Designing a minibinder against Mycoplasmopsis pulmonis thioredoxin

The target was thioredoxin from Mycoplasmopsis pulmonis, a member of a family of small proteins that exchange disulfide bonds.

Target sequence: METLLWKDAREKIKKGVNFVEFAAPWCPDCVMMKPVIEQVEQEIKNLNLPVNFYHVNADESGMFRKADAEVAVLRIPTHYIVKDGKQVFIGYEYFPKHILVEKIKELFK

The site combined a largely nonpolar helical surface, including Met32, Met33, Pro35 and Val36, with a loop carrying Tyr94, Phe95 and Pro96. Glu43, Glu93, Lys97 and His98 supplied charged and polar groups.

The starting design was an 88-residue minibinder: NPVTLEELKRRARRAARLVEDGGADEREVRRQILRFSKEFMEYLARTDDESDEVAALFQILLFYRKYEKGEATEEERRRFREYIRFIQ

A model of the two together, with the target as the first chain:
């Protein structure tokens, strides 16, 4: 999973299907969700689905807890799925792997 | 060696006994909650287990998050006890 500044990620997600994880190293929930997110990426790659996976530091994004932000990064980790620049899913904190995988797979049916 | 579902249930119950004990050392309570939470998230990462037991463990995890934040309500605690009984 490639780490990007938000300014770079926002340009890359304008095309294709993208999974963006907003997190921070000080966040215990982010640390605990990390193995789940790693397996989501691995499963999607094993399915040969053309999905880009990006990590963005929530503090550096300038969007964490900001009411007028482009992306609602209200709690972390934030699991943000976007297709051709349009938000198709946003979720917070804890999710089972299979739910996140299903959200992605739906975009290719 | 990867944690099993039965070990996770024991971990959840061990943390629950401390949460329900009014005299438990809060540092030990936090350690046991963290141990369960980390092991359970690792289990969820490596399996596709969708059993009712895993669903109950996930609800127990969510309760432990609220408990550590001081945000758990009495109704949430009652439901937590029901999930603990379910996984026995």
């Amino acid at each position: 999973m490639e780490t990007l500044l938000w300014k770079d990620a926002r340009e890359k997600i304008k095309k294709g299907v993208n999974f963006v994880e907003f997190a921070a190293p000080w966040c215990p929930d982010c640390v605990m969700m990390k193995p789940v997110i790693e397996q989501v990426e691995q499963e999607i790659k094993n399915l040969n689905l053309p999905v880009n996976f990006y990590h963005v530091n929530a503090d550096e994004s300038g969007m964490f807890r900001k009411a007028d932000a482009e992306v609602a990064v209200l709690r972390i980790p934030t699991h943000y799925i976007v297709k051709d620049g349009k938000q198709v899913f946003i979720g917070y904190e804890y999710f089972p792997k299979h739910i996140l995988v299903e959200k992605i797979k739906e975009l290719f049916k | 060696n990867p944690v099993t579902l039965e070990e996770l249930k024991r971990r959840a119950r061990r943390a629950a006994r401390l949460v329900e004990d009014g005299g438990a050392d809060e540092r030990e309570v936090r350690r046991q909650i963290l141990r369960f939470s980390k092991e359970f998230m690792e289990y969820l990462a490596r399996t596709d287990d969708e059993s009712d037991e895993v669903a109950a463990l996930f609800q127990i995890l969510l309760f432990y998050r609220k408990y550590e934040k001081g945000e758990a309500t009495e109704e949430e605690r009652r439901r937590f006890r029901e999930y603990i009984r379910f996984i026995q």

Its second helix laid Leu34, Ser37, Met41 and Ala45 against the target's helical surface, while its third met the target loop through Phe58, Leu61, Arg65 and Lys69. The binder loop between these helices reached target Lys97 and His98.

Each candidate was built from the best design so far, called the incumbent, and every change refers to a binder position. All structures and effects on binding were computed, not measured.

1. L34M+L44M came out far ahead in the prediction. Binder Met34 rested on target Met32, as the leucine had, while position 44 went from grazing target Lys97 to sitting against Pro96. Methionine's longer, unbranched side chain may have reached the proline ring more easily, but neither change could be credited alone. Both were carried forward.

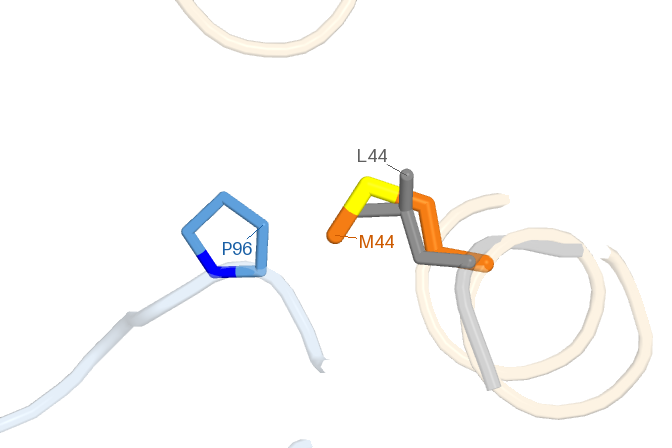
L44M beside target Pro96, with the old side chain in gray, the new one in orange and the target residue in blue. These views use one predicted model apiece and draw its polar contacts as dashes; a bond that most other predictions lack is treated as absent in the text.

2. E50R was predicted to be severely damaging. This binder loop position lay against target His98 as either glutamate or arginine, so the contact itself did not explain the loss. A positive charge may have been less welcome than a negative one near target His98 and Lys97. Glu50 stayed.

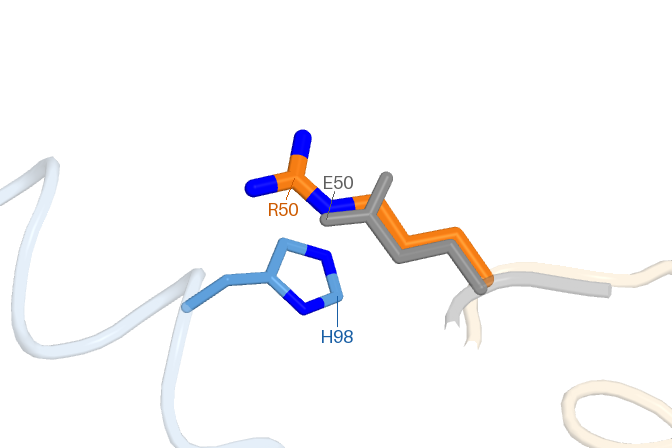
E50R next to target His98.

3. M41F was expected to reduce affinity sharply. Binder Met41 had nestled among target Met32, Met33 and Tyr94, whereas the candidate could not be placed reliably on the target. Both side chains are hydrophobic, which suggested a problem of shape: a rigid ring cannot bend as methionine does. The incumbent stood.

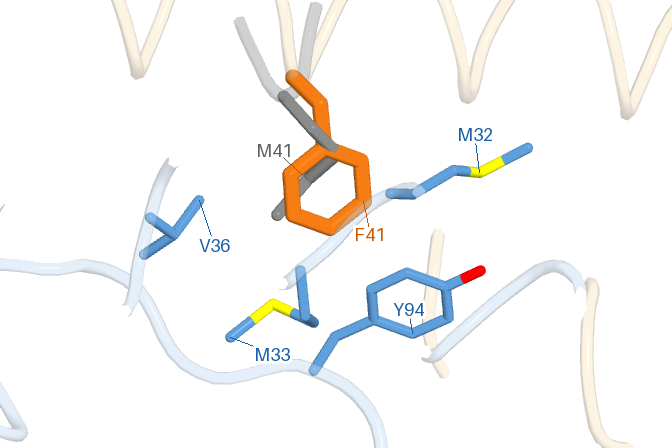
M41F with target Met32, Met33, Val36 and Tyr94.

4. A55E was predicted to be advantageous. Neither alanine nor glutamate at this third-helix position made lasting contact with the target, so the contacts gave no explanation, although an effect on the binder's overall charge or helix stability was possible. Glu55 joined the incumbent.

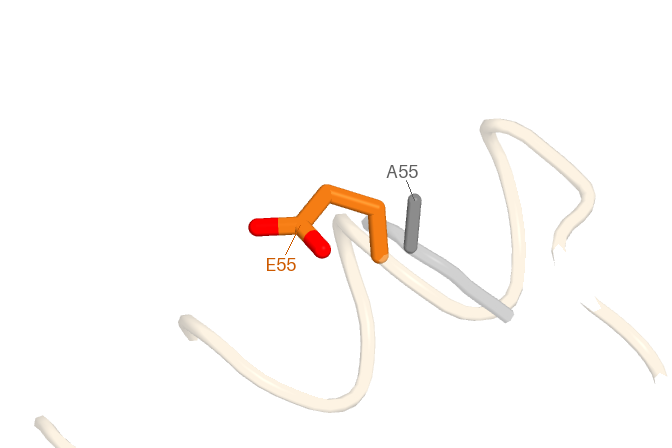
A55E, with no target residue close enough to draw.

5. M41F, now on the design containing Glu55, fell far behind in the prediction. The packing of binder Met41 against target Met32, Met33 and Tyr94 again gave way to an uncertain binding arrangement, and methionine was retained.

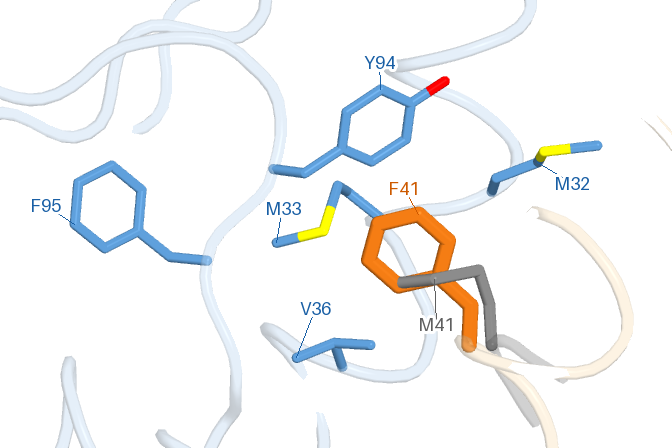
M41F among target Met32, Met33, Val36, Tyr94 and Phe95.

6. D52E was predicted to be tolerated, with no clear gain or loss. It lengthened a third-helix side chain while preserving its negative charge, and neither version engaged the target consistently. The incumbent kept Asp52.

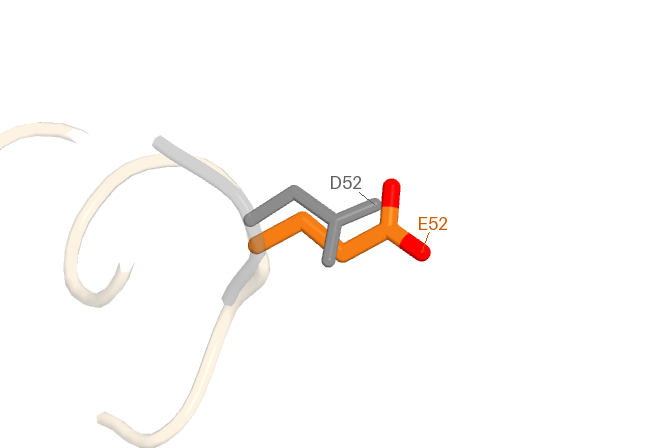
D52E, with no target residue within drawing range.

7. For A45Q+R65S, the expected result was a large reduction in affinity. Binder Ala45 had fitted against target Pro35 and Val36 and made a backbone hydrogen bond to Lys97, while binder Arg65 had lain along target Met32 and Tyr94. The candidate yielded no dependable model of the complex. Glutamine may have crowded a snug spot, or serine may have been too short to replace arginine's packing. Neither change was kept.

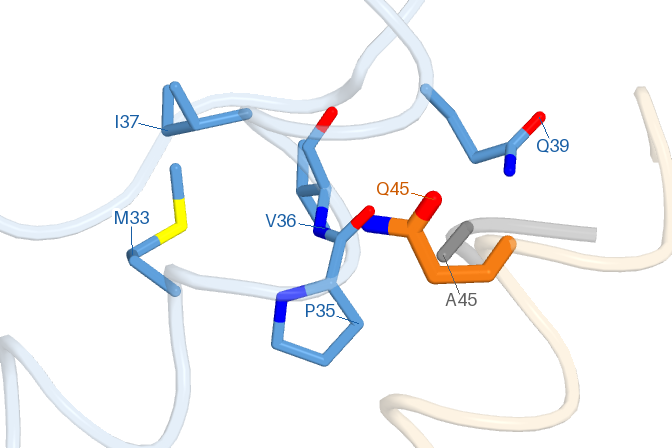
A45Q laid onto the earlier design's pose, near target Met33, Pro35, Val36, Ile37 and Gln39.

8. R13V+S37G was expected to enhance affinity. Position 13, in the first helix, had no regular target partner before or after. Binder Ser37 had pressed on target Met32, which glycine only brushed. Meanwhile, binder Met34 gained contact with target Pro28, and binder Met41 exchanged target Met33 for Val36. Removing a side chain may have let the second helix settle differently, though this pair did not separate the two changes. Both entered the incumbent.

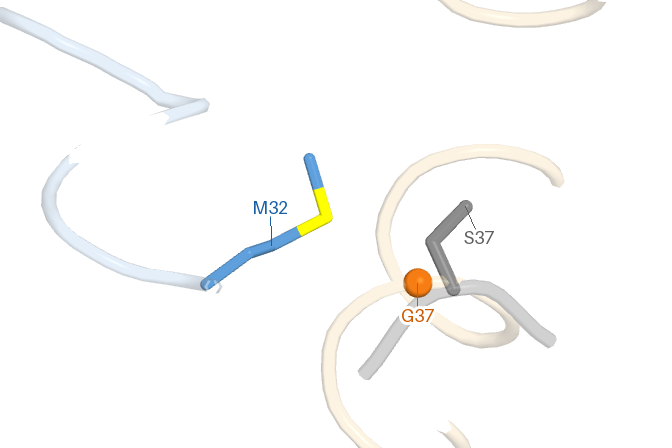
S37G facing target Met32.

9. K38A+R65W came out far behind in the prediction. Binder Lys38 had only skimmed target Val31 and Met32, but binder Arg65 by now formed a salt bridge with target Asp29 as well as touching Met32 and Tyr94. The candidate's placement was uncertain. Tryptophan cannot reproduce arginine's flexible stem and charged tip, which was a plausible cause, although K38A may have contributed. The pair was dropped.

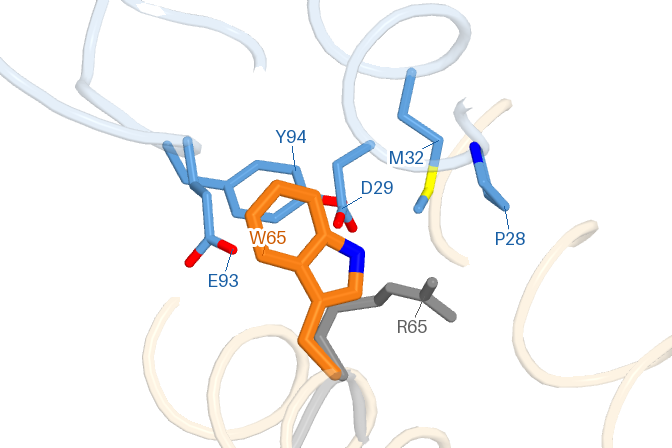
R65W laid onto the earlier design's pose, with target Pro28, Asp29, Met32, Glu93 and Tyr94.

10. M34D+V54I was predicted to be highly damaging. Binder Met34 had covered target Pro28 and Met32, whereas binder Val54 had no lasting contact, and no trustworthy arrangement emerged for the candidate. Aspartate was the likelier culprit, since removing a charge from water to face a nonpolar surface is costly, but it was not tested alone. The incumbent was unchanged.

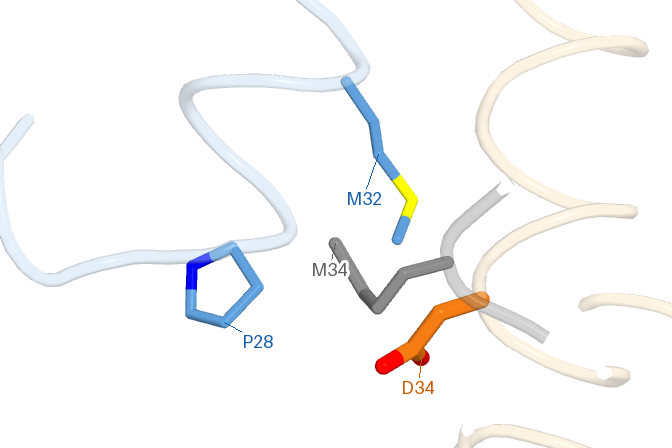
M34D beside target Pro28 and Met32.

11. M41F, tried with Gly37 in place, was expected to reduce affinity greatly. Binder Met41 had been touching target Met32, Val36 and Tyr94, and the phenylalanine version found no convincing position on the target. Glycine one helical turn away apparently did not make the ring acceptable, and Met41 remained.

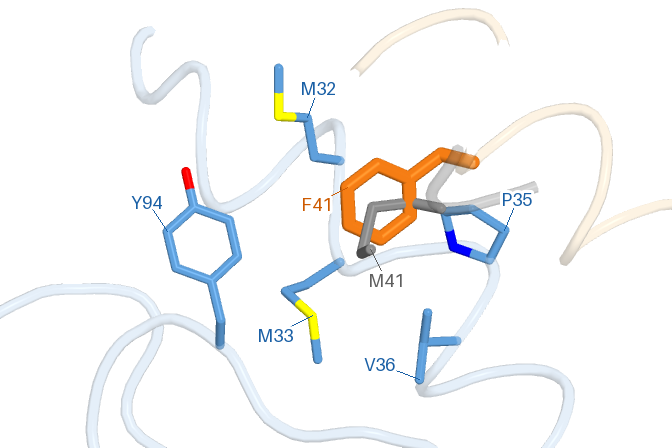
M41F with target Met32, Met33, Pro35, Val36 and Tyr94.

12. M34W came out about level in the prediction. Tryptophan preserved the contacts with target Pro28 and Met32 and added Val31, while binder Met41 lost target Val36. Position 34 thus seemed to have room for a large nonpolar group, with the gain perhaps offset by the loss nearby. The incumbent kept Met34.

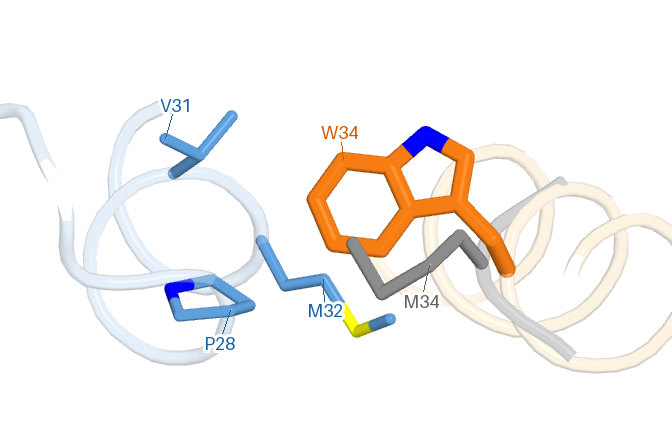
M34W against target Pro28, Val31 and Met32.

13. Q32R came out ahead in the prediction. Binder position 32, in the second helix, held no persistent target contact as glutamine or arginine. The contacts therefore left the gain unexplained, and any role for longer-range electrostatics was conjecture. Arg32 was carried forward.

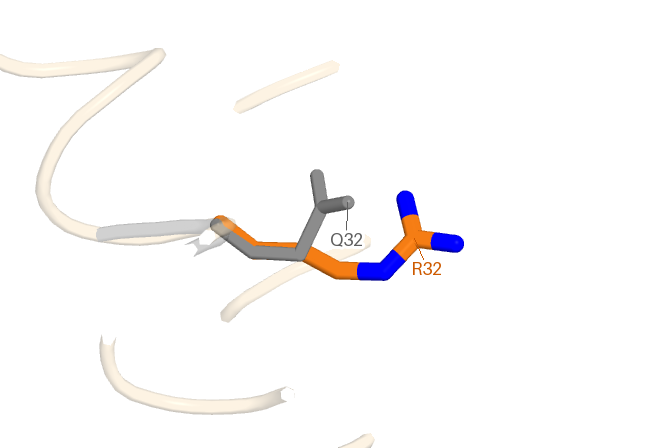
Q32R, with no target residue near enough to be shown.

14. G37S was predicted to be damaging. Restoring serine brought back closer packing on target Met32, and binder Met41 regained target Met33. However, binder Met34 lost target Pro28, and binder Lys69 lost a salt bridge the incumbent made with target Asp29. This reversal isolated position 37 and supported a benefit from glycine in candidate 8, perhaps because even a small side chain shifted how the helices sat. Gly37 stayed.

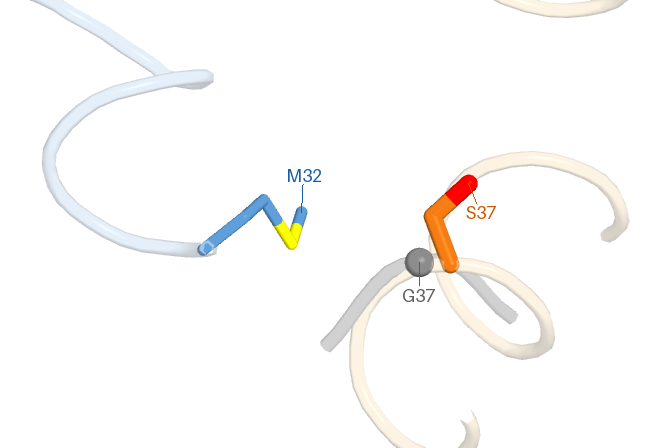
G37S next to target Met32.

15. M41F+Y64M came out behind in the prediction. Where binder Met41 had touched target Met32 and Tyr94, phenylalanine also reached Met33 and Val36, but binder Leu61 lost its hold on target Tyr94. Position 64 had no stable target contact in either form. The ring may have won its extra packing at a neighbor's expense, and the pair was not adopted.

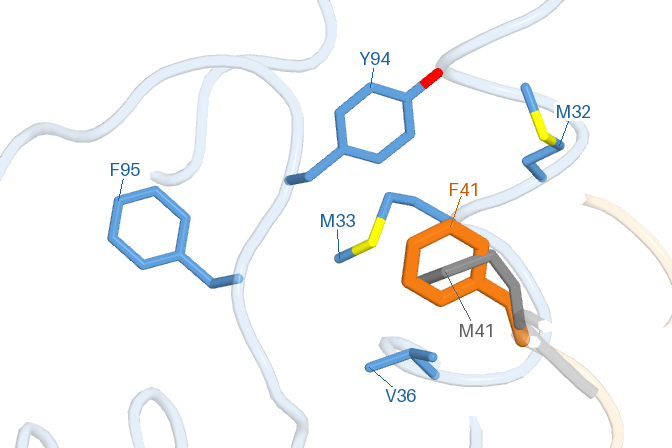
M41F near target Met32, Met33, Val36, Tyr94 and Phe95.

16. M41F alone was predicted to be strongly damaging. The ring again met target Met32, Met33, Val36 and Tyr94, while binder Leu61 lost target Tyr94 and binder Arg65 lost target Met32. Extra bulk may have eased the third helix off the site, and the comparison with candidate 15 suggested that Y64M had softened the penalty. The incumbent held.

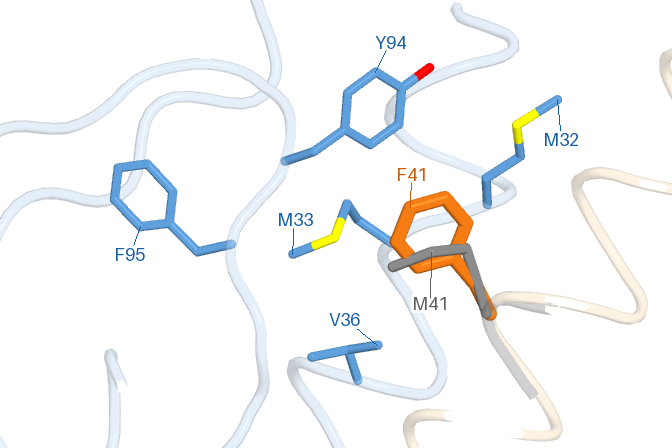
M41F shown with target Met32, Met33, Val36, Tyr94 and Phe95.

17. With K38V+M41F, affinity was expected to be much reduced. Valine, like lysine, only grazed target Val31 and Met32, and phenylalanine made the same broad contacts as before. Binder Leu61 gained target Met32, but binder Met34, Met44 and Glu50 parted from target Met32, Pro96 and His98, respectively. Because M41F had been very costly alone, little could be concluded about valine. Neither change was kept.

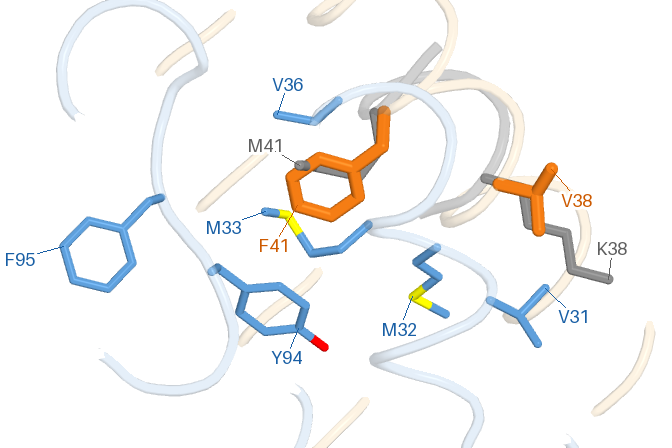
K38V+M41F with target Val31, Met32, Met33, Val36, Tyr94 and Phe95.

18. R46P was expected to reduce affinity. Binder Arg46 had no regular target partner, and proline gained a backbone hydrogen bond to target Lys97, but binder Ala45 and Thr47 lost theirs. Binder Met41 added packing on target Met33 and binder Glu50 a hydrogen bond to target His98, while binder Lys69 approached the like-charged target Arg75. Proline, which restricts the backbone, probably reshaped the end of the second helix. Arg46 was retained.

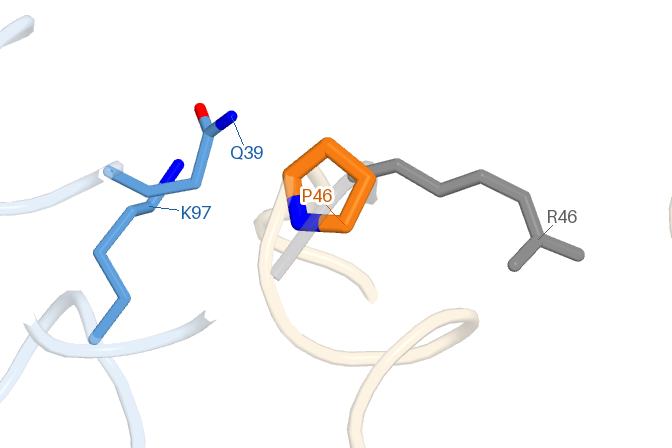
R46P near target Gln39 and Lys97.

The best design overall was candidate 13, which carried R13V+Q32R+L34M+S37G+L44M+A55E. It came out far ahead of the starting design in the prediction, and its interface was modelled with confidence.

Final sequence: NPVTLEELKRRAVRAARLVEDGGADEREVRRRIMRFGKEFMEYMARTDDESDEVEALFQILLFYRKYEKGEATEEERRRFREYIRFIQ

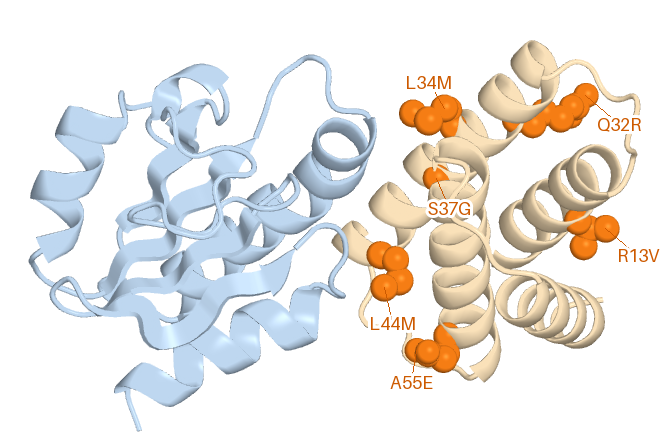
The whole final complex, with the target in pale blue, the binder in pale orange and side chains that differ from the start as orange spheres.

Against this target, the predictions favored a nonpolar binder surface centered on target Met32 and Tyr94. On the binder's second helix, that meant flexible methionine at 41, a sizable hydrophobic residue such as methionine or tryptophan at 34, and glycine in preference to serine at 37. Binder Met44 met target Pro96, and the small binder Ala45 fitted against target Pro35 and Val36. On the third helix, binder Phe58, Leu61 and Leu62 gathered around target Tyr94, though no alternatives were tried there.

Around this core, the favored design kept backbone hydrogen bonds from binder Ala45 and Thr47, and a salt bridge from binder Asp48, to target Lys97. It placed binder Glu50 beside target His98, and used the long, positive binder Arg65 and Lys69 to meet target Asp29, with Lys69 also reaching target Glu93. Binder Arg32 and Glu55 were favored without steady contacts.

The predictions argued against phenylalanine at binder position 41, arginine at 50 and proline at 46. Less directly, since these came in pairs, they disfavored aspartate at 34, glutamine at 45 and replacing Arg65. Added contacts at one position were a poor guide to predicted affinity when contacts elsewhere were lost.